Q: The target is an SgcJ/EcaC family oxidoreductase from Myxococcota.

Target sequence: MASSASQAGAEDTTTPSTDEKAIRDLVEAWAQAVRDGDMDGVLAHHTMDVVMFDVPLPLQRTGLAAYRAAWEPFLSGGPHRGFTLGELSITAGGAAAFCHALVRVGDENDFAVRLTLGLVKARGRWLIAHEHHSAPLAEG

Starting antibody Fv, with heavy (HC) and light (LC) chains each numbered sequentially: VH: EVQLVESGGGVVQPGRSLRLSCAASGFTSNLFSMHWVRQAPGRGLEWVAVIIILWNQIHYVDSVKGRFTISRDNSKNTLYLQMNSLRAEDTAVYFCASSGFSRFNAMLYWGQGTLVTVSS VL: DIQMTQSPSSLSASVGDRVTITCRASQSILLGLNWYQQKPGKAPNLLIFAASRLQSGVPSRFSGSGSGTEFTLTISSLQPEDFAAYYCLQYFDEVRTFGQGTRLEIK

Folding the sequences together gives this model.
């Protein structure tokens, strides 16, 4: 695999392993905050203008205030020790990234909510700019 | 083969309280939502309340806000409707209904209902 | 709340007839509409979801159409078991709303 043809190899800060590790740590920290019921930790990794698509209504939520409002009922129901991410896959570019995972919430039969995150890098720090939760619609 | 069984209906005087239960069984995947829907004798269906289970989001029809409370037992698949300050217009058959993740916003599974009569 | 106006309130028809029931929403609900059938003394059954999607096990003579504010349930050739009450339900808003219902009777 050929290295980037940029002017200085020492400034290649976009290597997949470095950014991928940072994003993985961020996403795992977010998941831990969810398990702990730590709203501040859930919010800490998102941009101020985050857009969230979720399975329940409404069609979308924009901004940290709306994002907080989406999570508040869920977190108020007690600890979510079974909240886990499986199959986390990260694709990182220099200033933008996306990832996806399967989410389990309860401790009974495997239920997978699909998670897709869009991330941006600002001032050397990755933040979630788009958070999408989905579940497939089945015919029967 | 999801089964929903309502219980707790009966005859009560106006101003009194009643608690309905809905026991869910026979599902092979998690339920997405559980609803209460009522039908006054000889009348149409009226949606009353929902809980979106994993998200713990709860909504009510305006006519019951502040008087009715929907809840679930976290360790059981049992839905409750606490009905306070009952009025004659609350007289109805109360159905429990639910959806799985195959039909997020549809009421796919229904119980047979329990009758609540509010009369003086 | 979003109001659903269903028409007609009752309808008499013969086996084999084509019938049409309509629902109108007080504001756009996109495709957020289901149709239910209820036979006397029984709980409702889901017929159509997302305005036009046929629920598994529902006969193909049932169809739904519409988007936004105007929706139609059509039964292309009535069968004896189709005489029942029919309801639309909007789920675009977190507070769901039924139409008032249509009683379909045998002529």
């Amino acid at each position: 695999m050929a290295s980037s043809a940029s002017q200085a190899g020492a400034e290649d800060t976009t290597t997949p392993s470095t950014d991928e590790k940072a994003i993985r740590d961020l996403v795992e920290a977010w998941a831990q905050a969810v398990r702990d019921g730590d709203m501040d930790g859930v919010l800490a990794h998102h941009t101020m203008d985050v857009v969230m698509f979720d399975v329940p209504l409404p069609l979308q939520r924009t901004g940290l205030a709306a994002y907080r409002a989406a999570w508040e009922p869920f977190l108020s129901g007690g600890p979510h020790r079974g909240f886990t991410l499986g199959e986390l896959s990260i694709t990182a570019g220099g200033a933008a990234a996306f990832c996806h995972a399967l989410v389990r919430v309860g401790d009974e039969n495997d239920f997978a909510v699909r998670l897709t995150l869009g991330l941006v890098k600002a001032r050397g720090r990755w933040l979630i700019a788009h958070e999408h939760h989905s579940a497939p619609l089945a015919e029967g | 083969e999801v089964q929903l069984v309502e219980s707790g209906g009966g005859v009560v005087q106006p101003g009194r309280s009643l608690r309905l239960s809905c026991a869910a069984s026979g599902f092979t995947s998690n339920l997405f939502s559980m609803h209460w829907v009522r039908q006054a004798p000889g009348r149409g269906l009226e949606w009353v309340a929902v809980i979106i289970i994993l998200w713990n989001q709860i909504h009510y029809v305006d006519s019951v806000k502040g008087r009715f409370t929907i809840s679930r037992d976290n360790s059981k698949n049992t839905l409750y409707l606490q009905m306070n300050s009952l009025r004659a217009e609350d007289t109805a058959v109360y159905f429990c209904a639910s959806s799985g993740f195959s039909r997020f916003n549809a009421m796919l599974y229904w119980g047979q209902g329990t009758l609540v009569t509010v009369s003086s | 709340d979003i109001q659903m106006t269903q028409s007609p309130s009752s309808l008499s028809a013969s086996v084999g007839d084509r019938v049409t029931i309509t629902c109108r929403a007080s504001q756009s609900i996109l495709l957020g509409l289901n149709w239910y059938q209820q036979k006397p003394g029984k709980a409702p059954n889901l017929l159509i979801f997302a305005a036009s999607r046929l629920q598994s096990g529902v006969p193909s003579r049932f169809s739904g159409s519409g988007s936004g504010t105007e929706f139609t349930l059509t039964i292309s050739s009535l069968q004896p078991e189709d005489f029942a009450a029919y309801y639309c339900l909007q789920y675009f808003d977190e507070v769901r709303t039924f139409g008032q219902g249509t009683r379909l009777e045998i002529k």

All structures here are computed, as is every judgment that a mutation strengthens, weakens or preserves binding.

What does LC Phe92Gly do?

A: It is expected to enhance affinity, and this design becomes the reference. The phenylalanine in CDR-L3 only grazes target Leu57, and glycine makes no lasting contact. The contacts do not explain the gain, though removing a bulky ring may let the loop settle more easily.

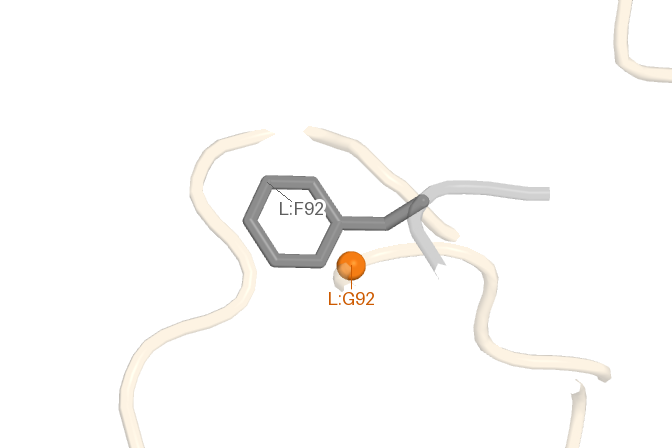
LC Phe92Gly, with no target residue near enough to draw; close-ups show old side chains in gray, new ones in orange and target residues in blue. Only one of the repeated predictions is pictured each time, with dashes for its possible hydrogen bonds; some don't hold up in repeat predictions, and the text doesn't count them.

Q: What about HC Trp55Tyr + Phe104His?

A: The pair is expected to reduce affinity sharply. In the reference, HC Trp55 in CDR-H2 hydrogen-bonds to target Asp54 and rests against the Asp54–Pro56 loop, while HC Phe104 in CDR-H3 meets target Val55 and Leu137. The variant has no reliably modelled binding mode. Both replacements offer less nonpolar surface, and either could be responsible.

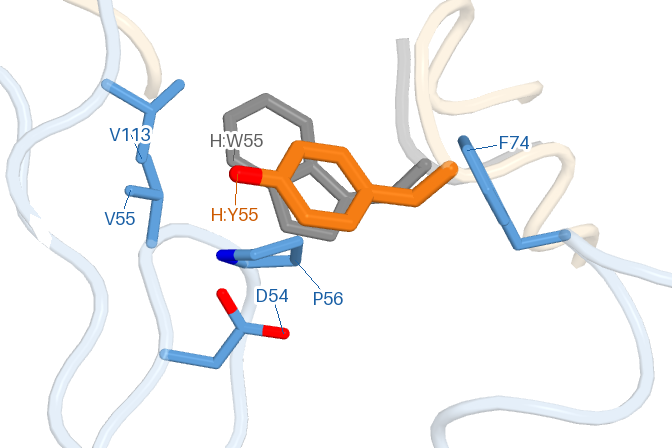
HC Trp55Tyr with target Asp54, Val55, Pro56 and Phe74.

Q: And HC Trp55Arg + LC Leu30Phe?

A: This is also expected to reduce affinity greatly, with no dependable placement on the target. Arginine could in principle pair with target Asp54, but it lacks the broad indole ring that covers target Val55 and Pro56. LC Leu30 in CDR-L1 only brushes target Leu59, so suspicion falls mainly on losing the tryptophan.

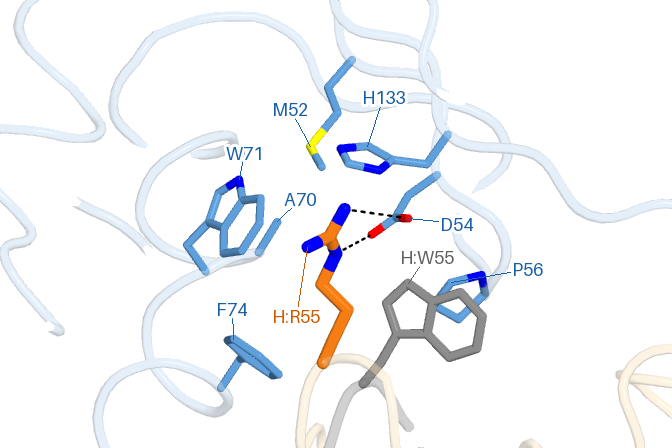
HC Trp55Arg with target Asp54, Pro56, Trp71 and Phe74.

Q: How does HC Trp55Tyr + Ser102Val fare?

A: A large reduction in affinity is expected, and the complex is again uncertain. HC Ser102 in CDR-H3 lies lightly against target Leu137, Ala138 and Gly140. Every design replacing HC Trp55 carries a second mutation, but their shared outcome suggests that its ring shape and hydrogen bond are hard to reproduce.

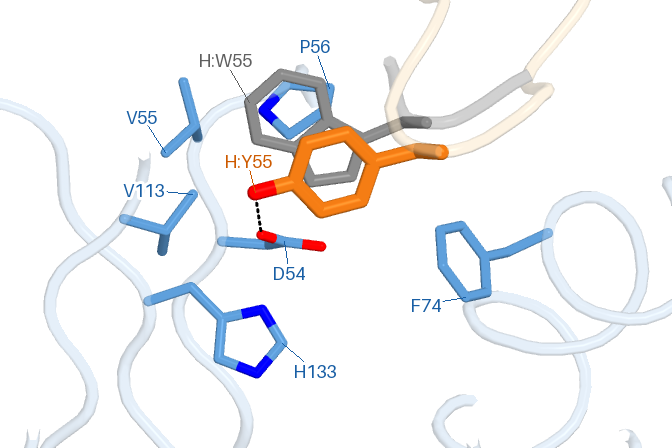
HC Trp55Tyr with target Asp54, Val55, Pro56 and Val113.

Q: What happens with HC Phe101Leu?

A: Affinity is expected to stay about the same, so the reference stands. This CDR-H3 residue trades contact with target Ala135 for Phe111 and Ala138, keeping its backbone hydrogen bond to Ala138. An aromatic ring seems unnecessary here.

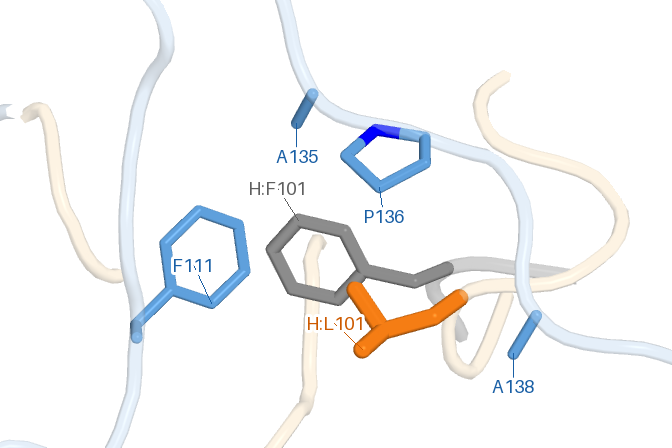
HC Phe101Leu with target Phe111, Ala135, Pro136 and Ala138.

Q: And LC Val95Thr?

A: No real change in affinity is expected, and the mutation is not kept. The two side chains are similar in shape, and neither holds a contact with the target from this CDR-L3 position.

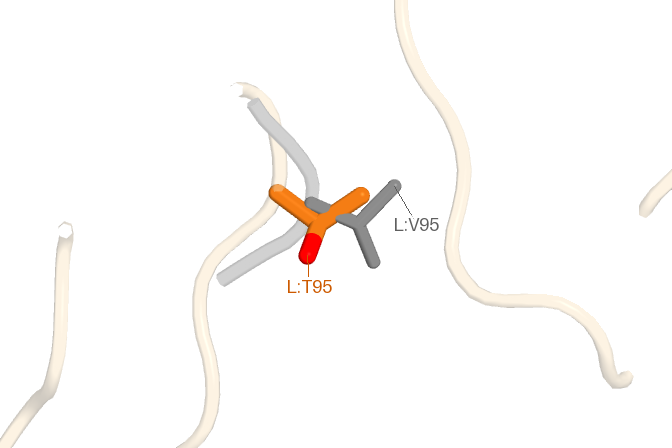
LC Val95Thr, with no target residue near enough to draw.

Q: What comes of HC Phe101Tyr + Phe104Leu?

A: Together they are expected to enhance affinity, and both enter the reference. HC Tyr101 still leans on target Ala135 but loses the backbone hydrogen bond to Ala138. HC Leu104 keeps target Val55 and gives up Leu137. These losses do not account for the improvement; leucine may fit more comfortably, but neither mutation is tested alone.

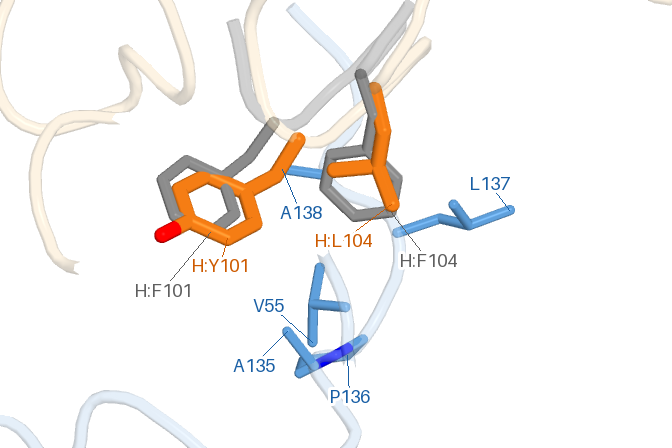
HC Phe101Tyr + Phe104Leu with target Val55, Ala135, Leu137 and Ala138.

Q: What about HC Leu54Gly + Tyr101Leu + Asn105Asp?

A: This design is expected to reduce affinity and is set aside. HC Leu54 in CDR-H2 sits against Val105 on a target strand, whereas glycine merely skims target Phe74 and Phe111. HC Leu101 moves from target Ala135 to Ala138, forming a backbone hydrogen bond, and HC position 105 in CDR-H3 stays marginally in touch with target Leu57.

Elsewhere, HC Asn56 loses its hydrogen bond to target Pro73, HC Leu104 shifts from target Val55 to Leu137, and HC Trp55 gains target Phe111. A flexible glycine might unsettle CDR-H2, though the cause is not isolated.

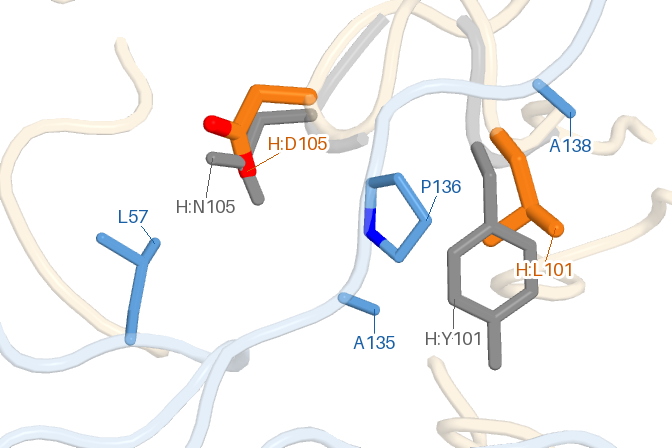
HC Tyr101Leu + Asn105Asp with target Leu57, Ala135, Pro136 and Ala138.

Q: What does HC Asn56Phe do?

A: By itself it is expected to reduce affinity severely. The CDR-H2 asparagine hydrogen-bonds to the backbone of Pro73 in a target helix. Phenylalanine cannot, and lies against target Phe74 and His80 instead. HC Phe32 in CDR-H1 comes off target Val55 and Pro56, and HC Tyr101 leaves target Ala135. New contacts, from HC Leu31 to target Ala135 and HC Ser102 to target Ala138, apparently cannot compensate.

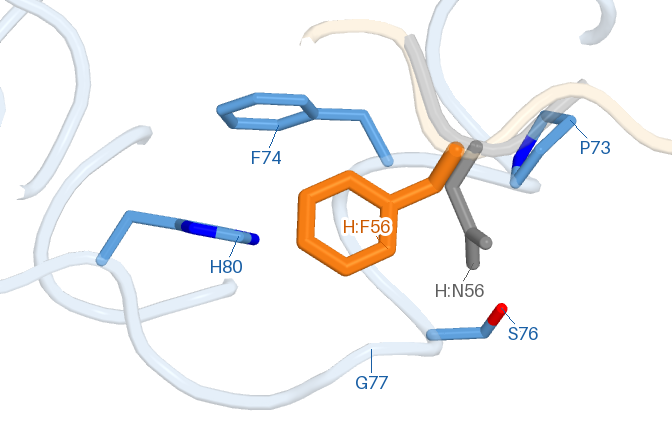
HC Asn56Phe with target Pro73, Phe74 and His80.

Q: And HC Asn30Lys?

A: It is expected to leave affinity essentially unchanged, so asparagine stays. In this reference the CDR-H1 residue only grazes target Ala138, and lysine finds no stable partner, so little seems lost or gained.

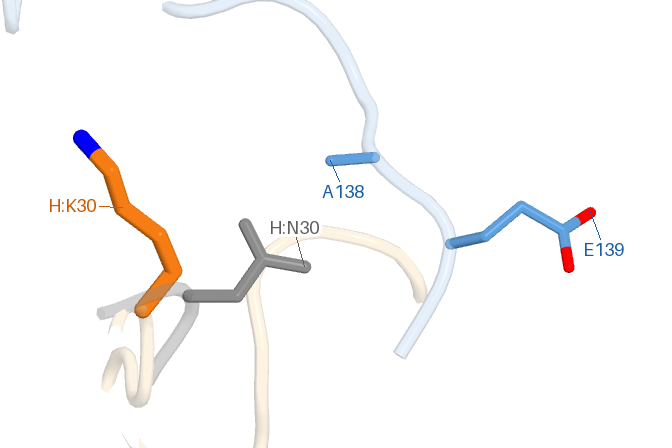
HC Asn30Lys with target Ala138 and Glu139.

Q: How about HC Gln57Phe?

A: This single mutation is expected to reduce affinity drastically. The CDR-H2 glutamine touches both target Pro56 and Pro73, bridging loop and helix. Prolines often welcome aromatic rings, yet no credible complex emerges, so this spot may need a slimmer, more flexible side chain.

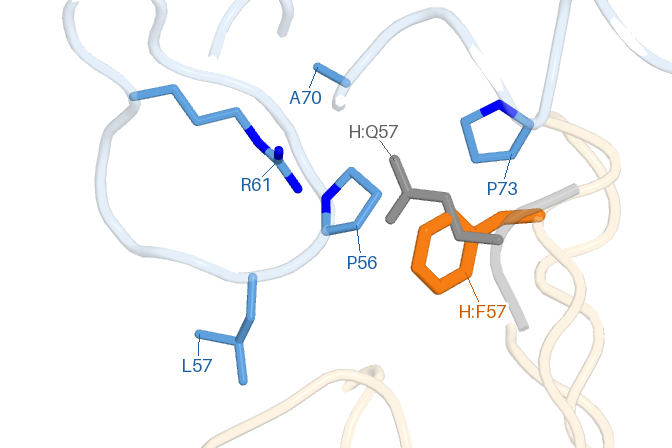
HC Gln57Phe with target Pro56, Arg61, Ala70 and Pro73.

Q: What about HC Tyr101Glu + Leu104Pro + LC Glu94Asp?

A: The combination is expected to reduce affinity steeply, and its binding mode is unresolved. It puts a charge where HC Tyr101 meets target Ala135, constrains the backbone where HC Leu104 meets target Val55, and shortens the CDR-L3 side chain resting on target Leu57. Any of these could hurt.

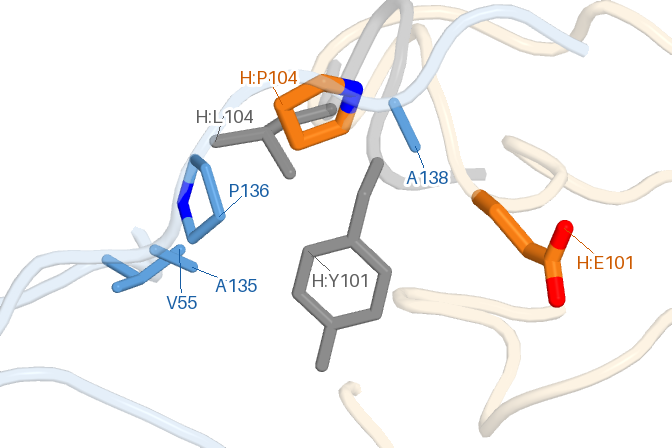
HC Tyr101Glu + Leu104Pro, overlaid on the reference pose, with target Val55, Ala135 and Ala138.

Q: And HC Leu54Ser + LC Tyr91Ser + LC Glu94Gln?

A: Affinity is expected to hold roughly steady, and the reference is retained. LC Gln94 stays against target Leu57, hydrogen-bonds to its backbone and reaches Pro58. LC position 91 in CDR-L3 brushes target Leu57 either way. HC Ser54 gives up target Val105 and just grazes Phe74, while HC Trp55 picks up target Phe111. Gains and losses may cancel.

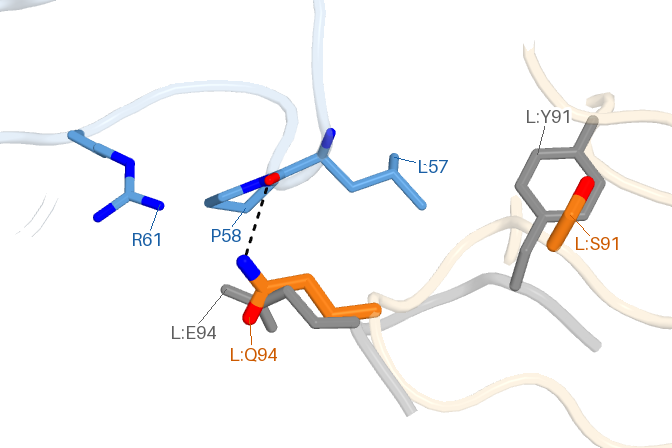
LC Glu94Gln + Tyr91Ser with target Leu57, Pro58 and Arg61.

Q: What follows from HC Gln57Tyr + LC Glu94Tyr?

A: A major reduction in affinity is expected, with no trustworthy model of the complex. Rings replace the flexible side chains beside target Pro56, Pro73 and Leu57. Since phenylalanine alone has a similar effect at HC position 57, that site could explain the result, leaving LC Tyr94 unjudged.

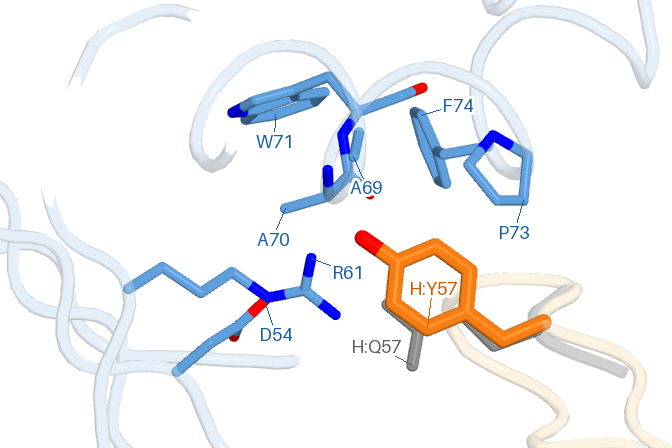
HC Gln57Tyr, overlaid on the reference pose, with target Asp54, Arg61, Ala70 and Pro73.

Q: What about HC Gly100Arg + Tyr101Leu + Asn105Asp?

A: These CDR-H3 mutations are expected to enhance affinity, giving a new reference. HC Arg100 lightly touches target Glu139, where glycine had no contact, and the opposite charges may help. HC Leu101 leaves target Ala135 for the hydrophobic Val55 and Leu137. HC Leu104 moves from target Val55 to Leu137, HC Ser102 gains target Glu139, and HC Asp105 slips away from target Leu57.

HC Leu101 and Asp105 also appear in the design with HC Gly54, which is predicted to bind more weakly. The difference could come from adding the arginine, keeping HC Leu54, or both.

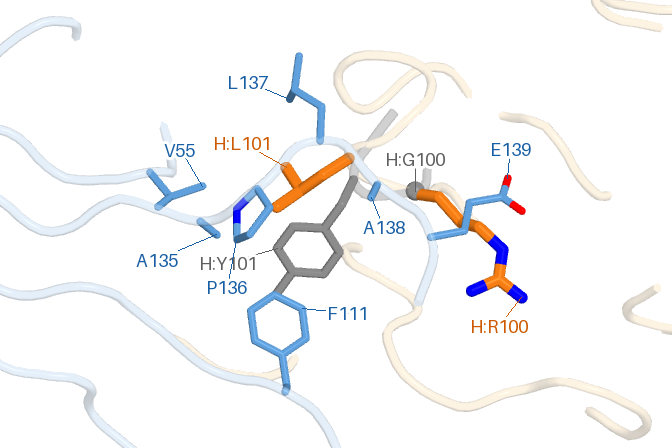
HC Tyr101Leu + Gly100Arg with target Val55, Ala135, Leu137 and Glu139.

Q: And HC Asn30Leu + Ile52Met + Gln57Asn?

A: They are expected to reduce affinity heavily, leaving no convincing bound structure. In the current reference HC Asn30 hydrogen-bonds to the backbone of target Phe111, which leucine's side chain cannot do. Methionine reshapes the contact of HC Ile52 with target Pro56, and HC Asn57 may be too short to span target Pro56 and Pro73. Their separate effects are unknown.

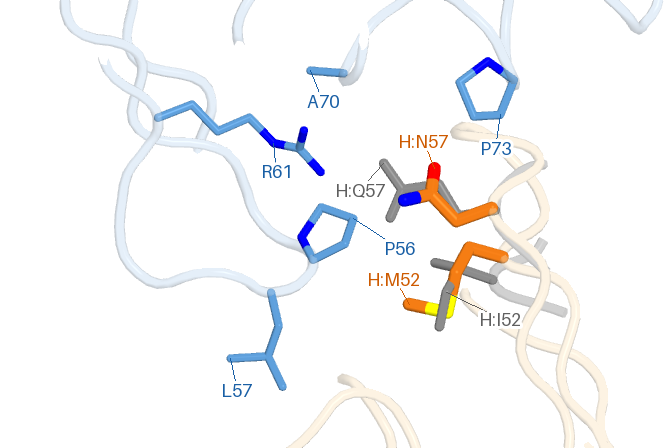
HC Gln57Asn + Ile52Met with target Pro56, Arg61, Ala70 and Pro73.

Q: Which design comes out best overall?

A: The one carrying LC Phe92Gly and HC Gly100Arg + Phe101Leu + Phe104Leu + Asn105Asp. It is expected to have much higher affinity than the start, and its interface is modelled with confidence.

Final sequence: VH: EVQLVESGGGVVQPGRSLRLSCAASGFTSNLFSMHWVRQAPGRGLEWVAVIIILWNQIHYVDSVKGRFTISRDNSKNTLYLQMNSLRAEDTAVYFCASSRLSRLDAMLYWGQGTLVTVSS VL: DIQMTQSPSSLSASVGDRVTITCRASQSILLGLNWYQQKPGKAPNLLIFAASRLQSGVPSRFSGSGSGTEFTLTISSLQPEDFAAYYCLQYGDEVRTFGQGTRLEIK

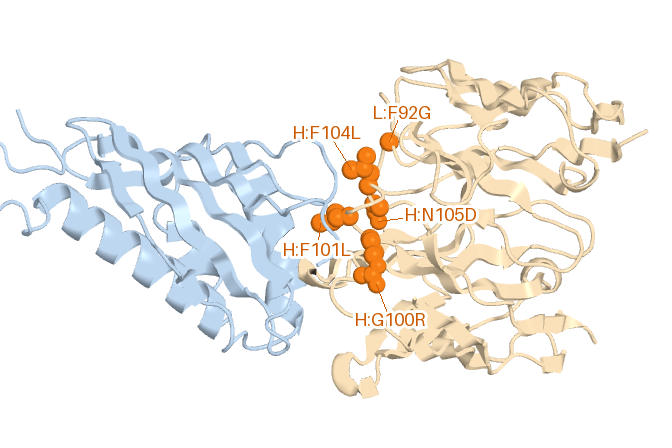
The final complex, with the target pale blue, the binder pale orange and side chains that differ from the start as orange spheres.

Q: What does this target want from a binder?

A: The predictions favor a conserved CDR-H2 on the target's Asp54–Pro56 loop and neighboring helix. That means a broad, hydrogen-bonding tryptophan at HC 55, a small polar asparagine at HC 56 for the target Pro73 backbone, and a slender glutamine at HC 57. Hydrophobic HC Phe32 and Ile52 support them at target Pro56, with HC Leu54 against target Val105 and Phe111.

CDR-H3 is more adaptable. The favored arrangement has leucines at HC 101 and 104 on the target's Val55 and Leu137 patch, and HC Ser102 hydrogen-bonded to target Glu139, with HC Arg100 nearby. At the edges, HC Asn30 reaches the target Phe111 backbone, LC 92 does better as glycine than phenylalanine, and glutamate or possibly glutamine at LC 94 covers target Leu57.

The predictions argue against aromatic rings at HC 56 or 57 and against replacing HC Trp55. Less certainly, since they occur only alongside other mutations, they disfavor glycine at HC 54, glutamate at HC 101, and histidine or proline at HC 104.